Mutating a minibinder against a bacterial response regulator

The binder covers a largely hydrophobic patch on a bacterial response regulator, formed by one face of a helix and a neighbouring loop, with polar and acidic side chains around the rim. Every structure and outcome here reflects a computed view of the interface, and none is a laboratory measurement.

Target sequence: MSRILVVDDNVLNLQLACITLEMAGHETLGASDGRKAIEVAESEPLDLILMDLRMPVMDGKHAMKHIKANERTRHIPVVALTASAMKGERELLLASGFDGYIDKPIDVNSFAHTIAEFLPKG

Starting binder, 74 residues: PSPKQILLIQALPLLQAIVANPKLSDKQKARHMARIFKNKDFIELMKNIEPEDEGIGEELEKLYKIYIELEARQ

In the binder's first helix, Ile6 rests on target Pro105, Leu7 meets target Leu12, and Gln10 hydrogen bonds to the backbone of target Ile106. Binder Leu14 sits among target Leu16, Ile19, Thr20 and Val108, while binder Ile18 covers target Ile19 and Met23. From the binder's second helix, His32, Arg35 and Ile36 converge on target Ile19. Binder Asn39 and Phe42 lie against target Leu12.

The first candidate, P13Y with H32R, is likely a setback. Binder Tyr13 only grazes the target loop, much as the proline does, and Arg32 lies against target Met23 instead of Ile19. Binder Ile18 also loses Ile19. Poorer cover of that hydrophobic side chain may outweigh the new contacts made by binder Ile6 and Leu7. The starting design remains the parent sequence, which is replaced only when a candidate is predicted to improve on it.

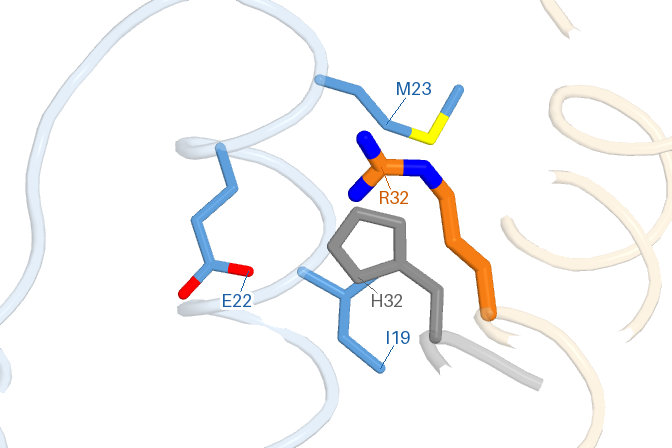
H32R beside target Ile19, Glu22 and Met23, with the old side chain in gray, the new one in orange and target residues in blue. Throughout, dashed lines are the polar contacts of just the one model drawn; the text goes by what most predictions agree on, which may be fewer bonds.

L7A with L14P is expected to weaken the complex with the target. Binder Ala7 hardly reaches target Leu12, and Pro14 keeps only Ile19 of the target residues that surround the leucine. Proline also lacks the amide hydrogen that a helix relies on, so lost packing and a strained first helix could both contribute.

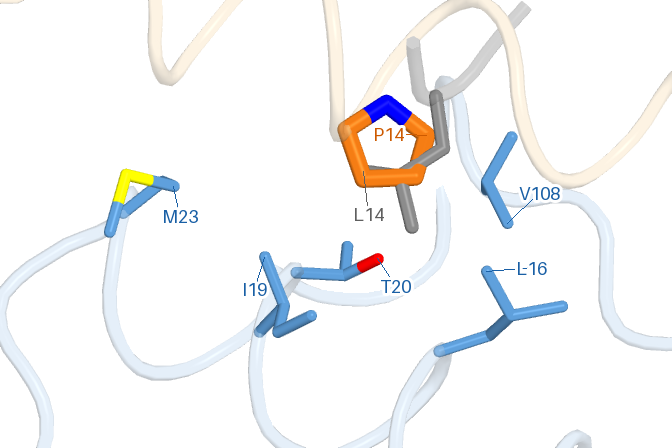
L14P among target Leu16, Ile19, Thr20, Met23 and Val108.

Given A17T and F42S, predicted binding drops. Binder Thr17 brushes target Met23 just as the alanine does, while Ser42, in the third helix, gives up most of the phenyl ring's contact with target Leu12. Binder Gln10, Leu14 and Ile18 also lose some packing. A small hydroxyl group is plausibly a poor cover for leucine, though the two mutations are not tested separately.

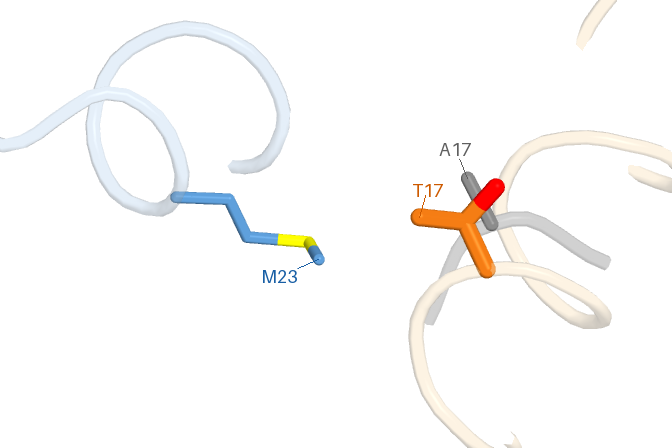
A17T next to target Met23.

In the L14Y, A17K variant, modelled recognition of the target is far poorer. No reliable binding pose emerges, so there are no new contacts to read. In the parent sequence, Leu14 fits between the target's helix and loop, whereas Ala17 only skims target Met23. Tyrosine may be too bulky for the leucine's place, but this candidate alone cannot separate that from an effect of the lysine.

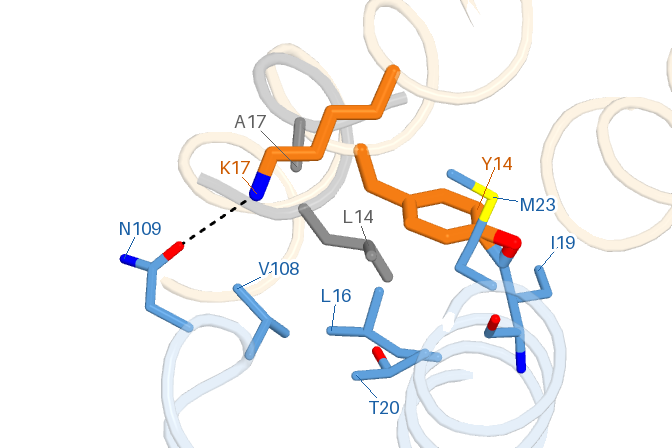
L14Y and A17K with target Leu16, Ile19, Thr20, Met23, Val108 and Asn109.

The I6A, Q10R variant, modelled in complex with the target, is seemingly a weaker binder. Binder Ala6 no longer holds target Pro105. Binder Arg10 lies against target Leu16 and Pro105, but lacks the glutamine's packing and backbone hydrogen bond at target Ile106. Both mutations thus remove contacts with the target loop, which probably accounts for the decline.

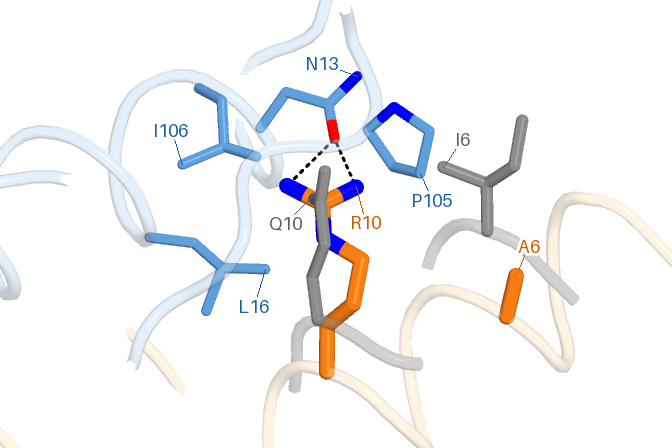
Q10R and I6A near target Asn13, Leu16, Pro105 and Ile106.

The P13L, L14R variant is compared with the parent sequence, and its computed binding is judged much worse. The binder cannot be placed on the target with confidence. Its original Pro13 makes only glancing contact with target Val108, whereas Leu14 is central. Putting a charged arginine among target Leu16, Ile19 and Val108 is a plausible cause, although replacing the proline could also alter the helix.

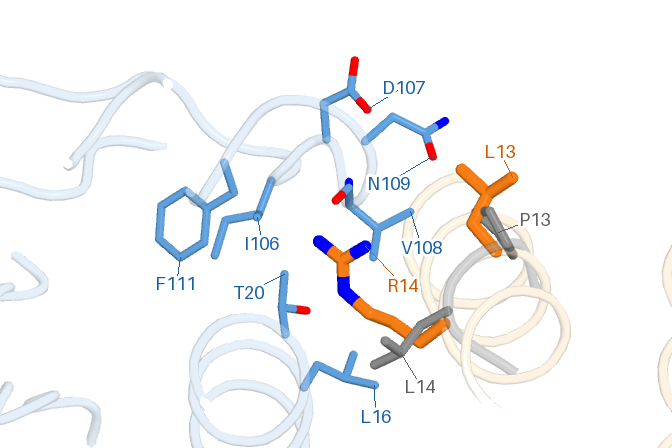
L14R and P13L, laid onto the parent's pose, near target Leu16, Thr20, Ile106, Val108 and Phe111.

H32D with R35M is likely a major setback, and the prediction settles on no dependable complex. In the parent sequence, Arg35 hydrogen bonds to target Gln15 and forms a salt bridge with target Glu22. Methionine cannot replace those interactions, and binder Asp32 would bring negative charge near the same glutamate. Together they may turn a local attraction into repulsion.

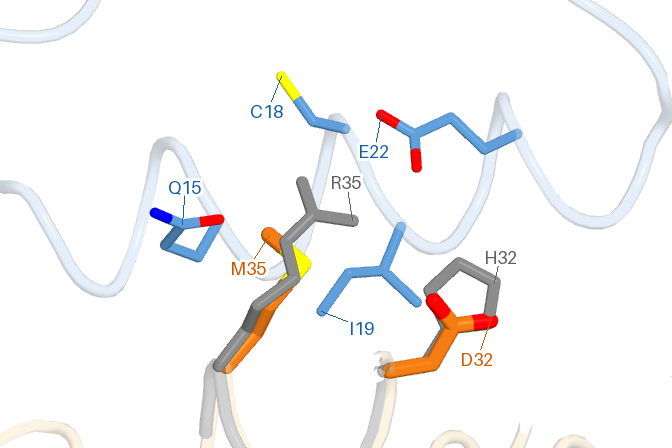
R35M and H32D, superposed on the parent's pose, with target Gln15, Cys18, Ile19 and Glu22.

Note: A17E with R35Y is expected to weaken the complex greatly. The pose is too uncertain to assign contacts. Tyrosine at binder position 35 lacks the positive charge that pairs arginine with target Glu22, and glutamate at the peripheral position 17 adds an acid facing a surface that already carries acidic groups. Either could contribute.

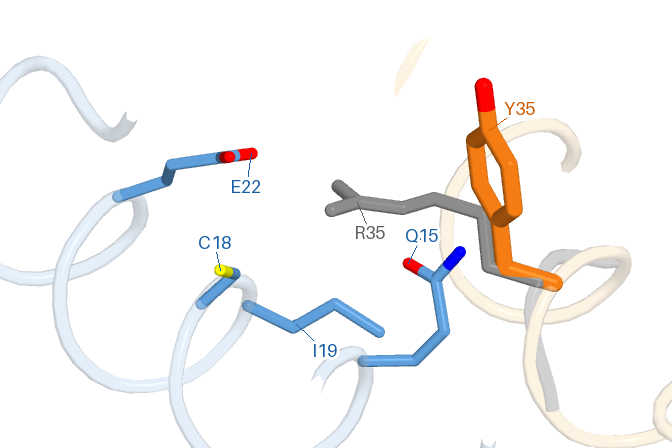
R35Y, laid onto the parent's pose, beside target Gln15, Cys18, Ile19 and Glu22.

With H32Y and I36G, predicted binding falls sharply. Binder Tyr32 keeps the contact with target Ile19 and adds a hydrogen bond to target Glu22, which looks favourable in isolation. Binder Gly36, however, has no side chain to replace the isoleucine against target Leu16 and Ile19. The resulting gap, along with glycine's tendency to loosen helices, may cost more than a hydrogen bond at the rim returns.

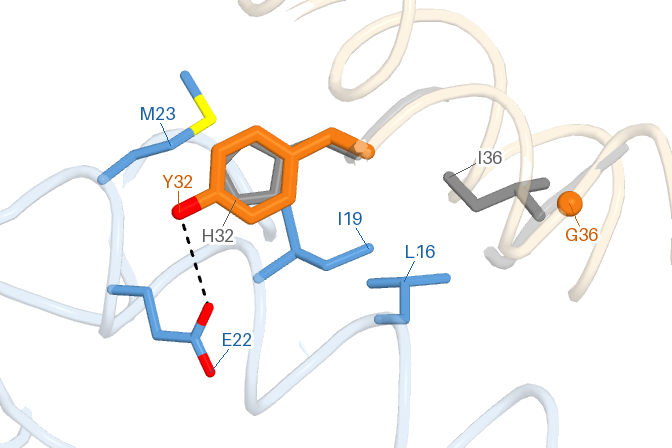
H32Y and I36G with target Leu16, Ile19, Glu22 and Met23.

In the A17K, L45M variant, predicted recognition of the target is better. Where the alanine scarcely meets target Met23, binder Lys17 reaches target Val108 and Asn109 and hydrogen bonds to the latter. Binder Met45, in the third helix, settles against target Leu12, which Leu45 does not steadily touch. These long, flexible side chains seem to extend the interface at both ends, despite some lost packing by binder Ile6, Leu7 and Leu14. The result also points to Tyr14 as the likelier problem in the earlier candidate containing A17K. Both mutations enter the parent sequence.

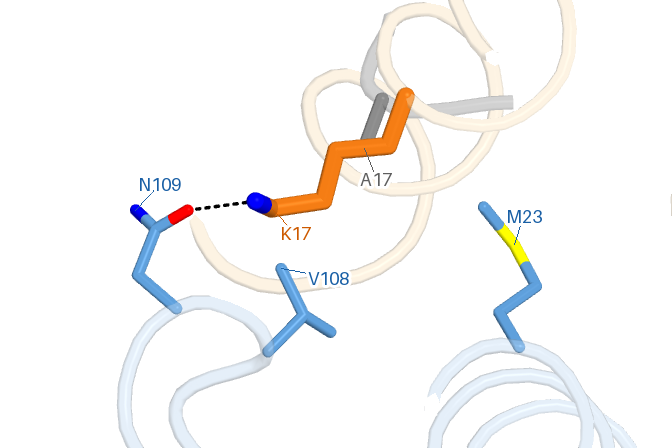
A17K with target Met23, Val108 and Asn109.

Modelled in complex with the target, the P13N, H32K variant appears to be a stronger binder. Binder Lys32 trades the histidine's contact with target Ile19 for packing on Met23 and a salt bridge to Glu22. Binder Asn13 touches target Val108 more lightly than Pro13 does in the parent sequence, but binder Ile6 and Leu7 regain target Pro105 and Leu12. The added charge pair, which the earlier Arg32 does not form, may help, as may relieving the first helix of a proline. Both mutations are carried forward.

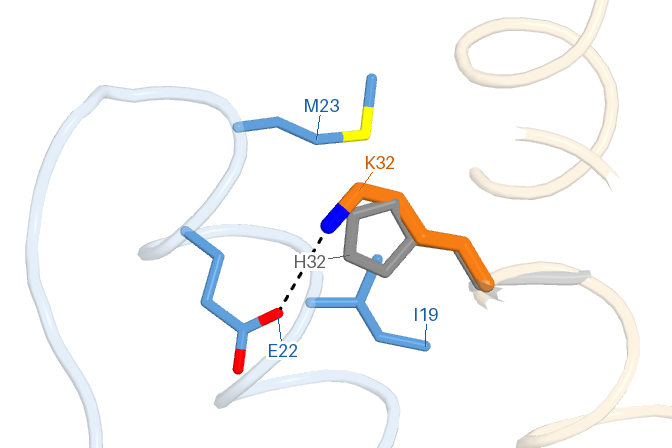
H32K beside target Ile19, Glu22 and Met23.

Set against this parent sequence, the I6Y, I18Q variant is judged far worse in predicted binding. It yields no trustworthy pose. In the parent, Ile6 sits on target Pro105, and Ile18 covers target Ile19 and Met23. A polar amide probably suits that greasy pair poorly, and a larger ring at position 6 may crowd the target loop, but their shares of the loss are unknown.

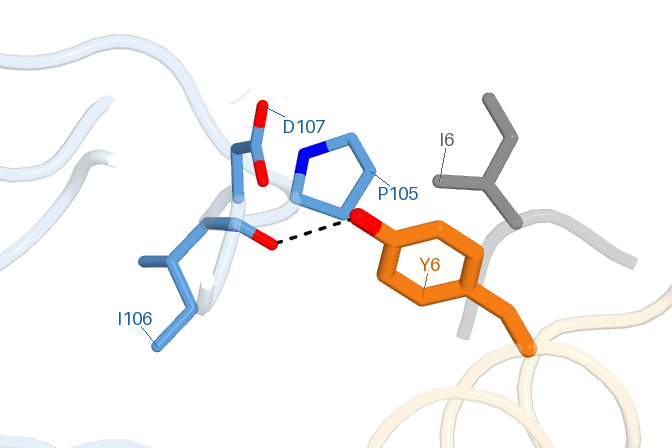
I6Y near target Pro105, Ile106 and Asp107.

L7Q with R35K is likely a large step back. Binder Gln7 stays on target Leu12 and gains hydrogen bonds to target Asn10 and Asn13, but leaves Leu16. Binder Lys35 preserves the salt bridge to target Glu22 and the contact with Ile19, yet loses the arginine's hydrogen bond and packing at Gln15. Binder Gln10 also changes its hold on the target loop. Positive charge alone may be insufficient at position 35, and exposed hydrogen bonds may not repay the loss of a leucine.

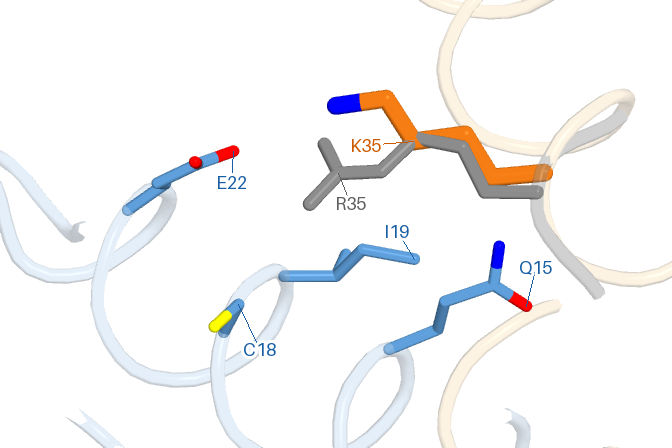
R35K with target Gln15, Cys18, Ile19 and Glu22.

Q10A with D41H is expected to weaken the complex severely, and no well-defined arrangement of the two proteins is found. In the parent sequence, Gln10 lies along target Ile106 and Asp107 and hydrogen bonds to the backbone of target Val108, while Asp41 only grazes target Asn10. Alanine has neither the reach nor the amide to hold the loop this way. That seems the likelier cause, though a cost from the histidine is not excluded.

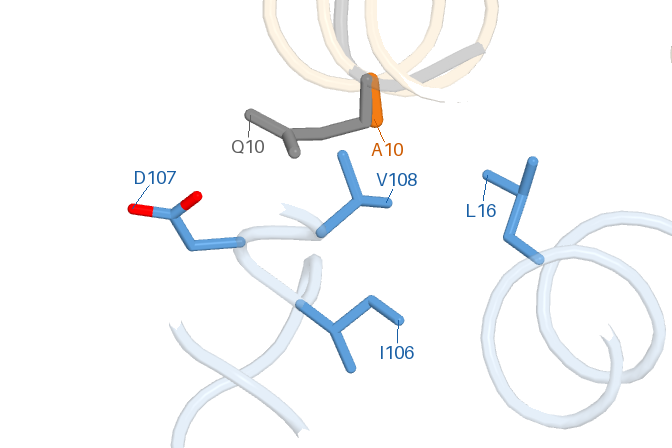
Q10A, superposed on the parent's pose, with target Leu16, Ile106, Asp107 and Val108.

Given N21S and N39A, computed binding rises. Both positions lie in binder loops. Ser21 largely withdraws from target Met23, while Ala39 keeps the asparagine's contact with target Leu12 and adds Val11. Nearby, binder Lys40 now meets target Val11 and binder Asp41 rests on target Asn10. A small nonpolar residue at position 39 may let the start of the third helix approach more closely; the contacts show no obvious benefit from the serine. Both mutations join the parent sequence.

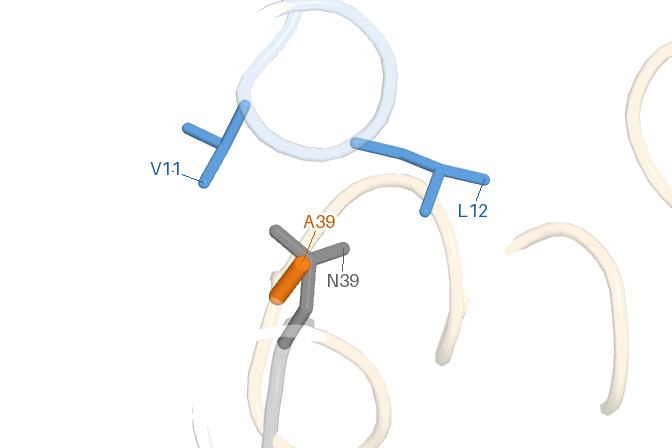
N39A next to target Val11 and Leu12.

In the I18Y, R35V variant, modelled recognition of the target is poorer, and the binder shifts on the surface. Binder Tyr18 keeps target Met23 but loses Ile19. Binder Val35 touches target Glu22 and Met23, without the arginine's salt bridge or its contacts with Gln15 and Ile19. With both side chains off Ile19 and those polar links gone, the shifted pose seems an incomplete substitute.

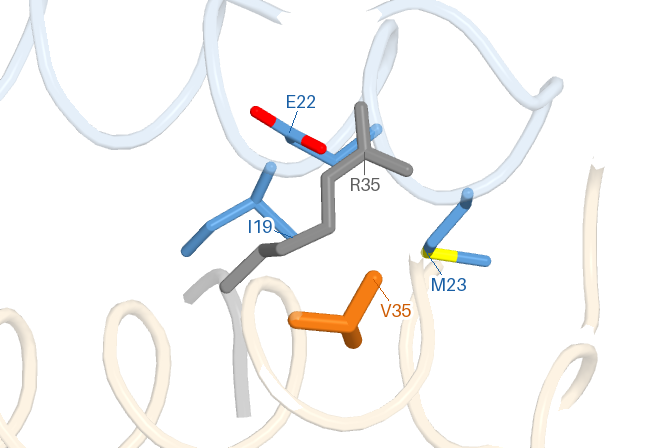
R35V, with the parent binder laid onto the new pose, near target Ile19, Glu22 and Met23.

The L14D, K17L variant, modelled with the target, looks like a much weaker binder and has no convincing docked position. Binder Asp14 would put a short, charged side chain where leucine meets target Leu16, Ile19 and Val108, and burying a carboxylate there should be costly. Lys17 touches the target only lightly in the current parent sequence, so its replacement is probably the lesser factor.

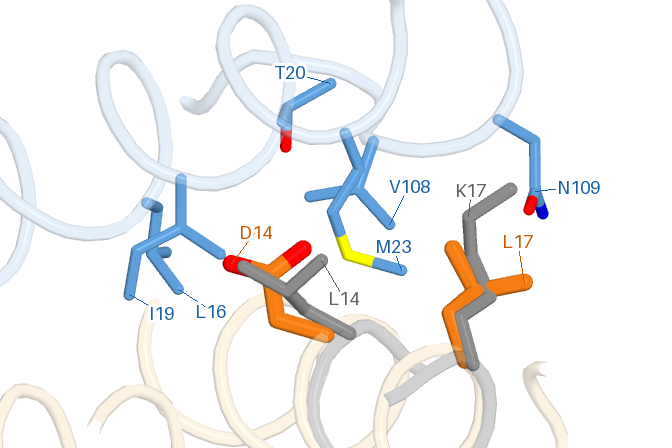
L14D and K17L, laid onto the parent's pose, among target Leu16, Ile19, Met23, Val108 and Asn109.

The K32Y, D41Y variant is weighed against the parent sequence, and its predicted binding is judged far worse. Its placement is unreliable, so only the parent's contacts offer clues. There, Lys32 pairs with target Glu22 and lies over Ile19 and Met23, while Asp41 rests on target Asn10 and hydrogen bonds to the backbone of Val11. The tyrosines remove the charge pair and may be too large for the close approach at position 41.

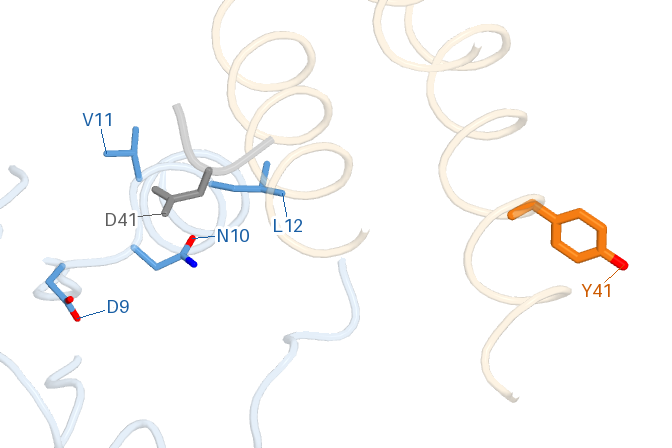
D41Y, superposed on the parent's pose, beside target Asp9, Asn10, Val11 and Leu12.

The best design overall carries P13N, A17K, N21S, H32K, N39A and L45M. It is predicted to bind far better than the starting design, and its interface is modelled with confidence.

Final binder: PSPKQILLIQALNLLQKIVASPKLSDKQKARKMARIFKAKDFIEMMKNIEPEDEGIGEELEKLYKIYIELEARQ

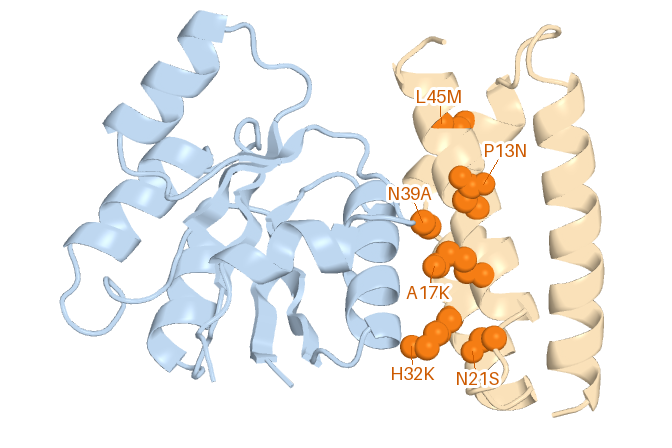
The whole final complex, with the target in pale blue, the binder in pale orange and the side chains that differ from the start as orange spheres.

The predictions favor an aliphatic centre, with binder Leu14, Ile18 and Ile36 covering target Leu16, Ile19, Met23 and Val108. On the flanks they favor nonpolar residues too: binder Ile6 and Leu7 on target Pro105, Leu7 and Phe42 on target Leu12, and a small Ala39 against target Val11 and Leu12. Around this packing they favor precisely placed polar groups. Binder Gln10 and Asp41 hydrogen bond to the target backbone at opposite ends of the site, Arg35 engages both target Gln15 and Glu22, and Lys32 offers that glutamate another positive partner.

Because the mutations come in pairs, each single-position preference is an inference. Still, the predicted gains all arise around the edge of the interface, and every candidate that replaces binder Gln10, Leu14 or Arg35 fares worse. The predictions argue against charge, proline or a bulky ring at position 14, against shrinking the hydrophobic side chains or making them polar, and against removing positive charge or adding an acid opposite target Glu22.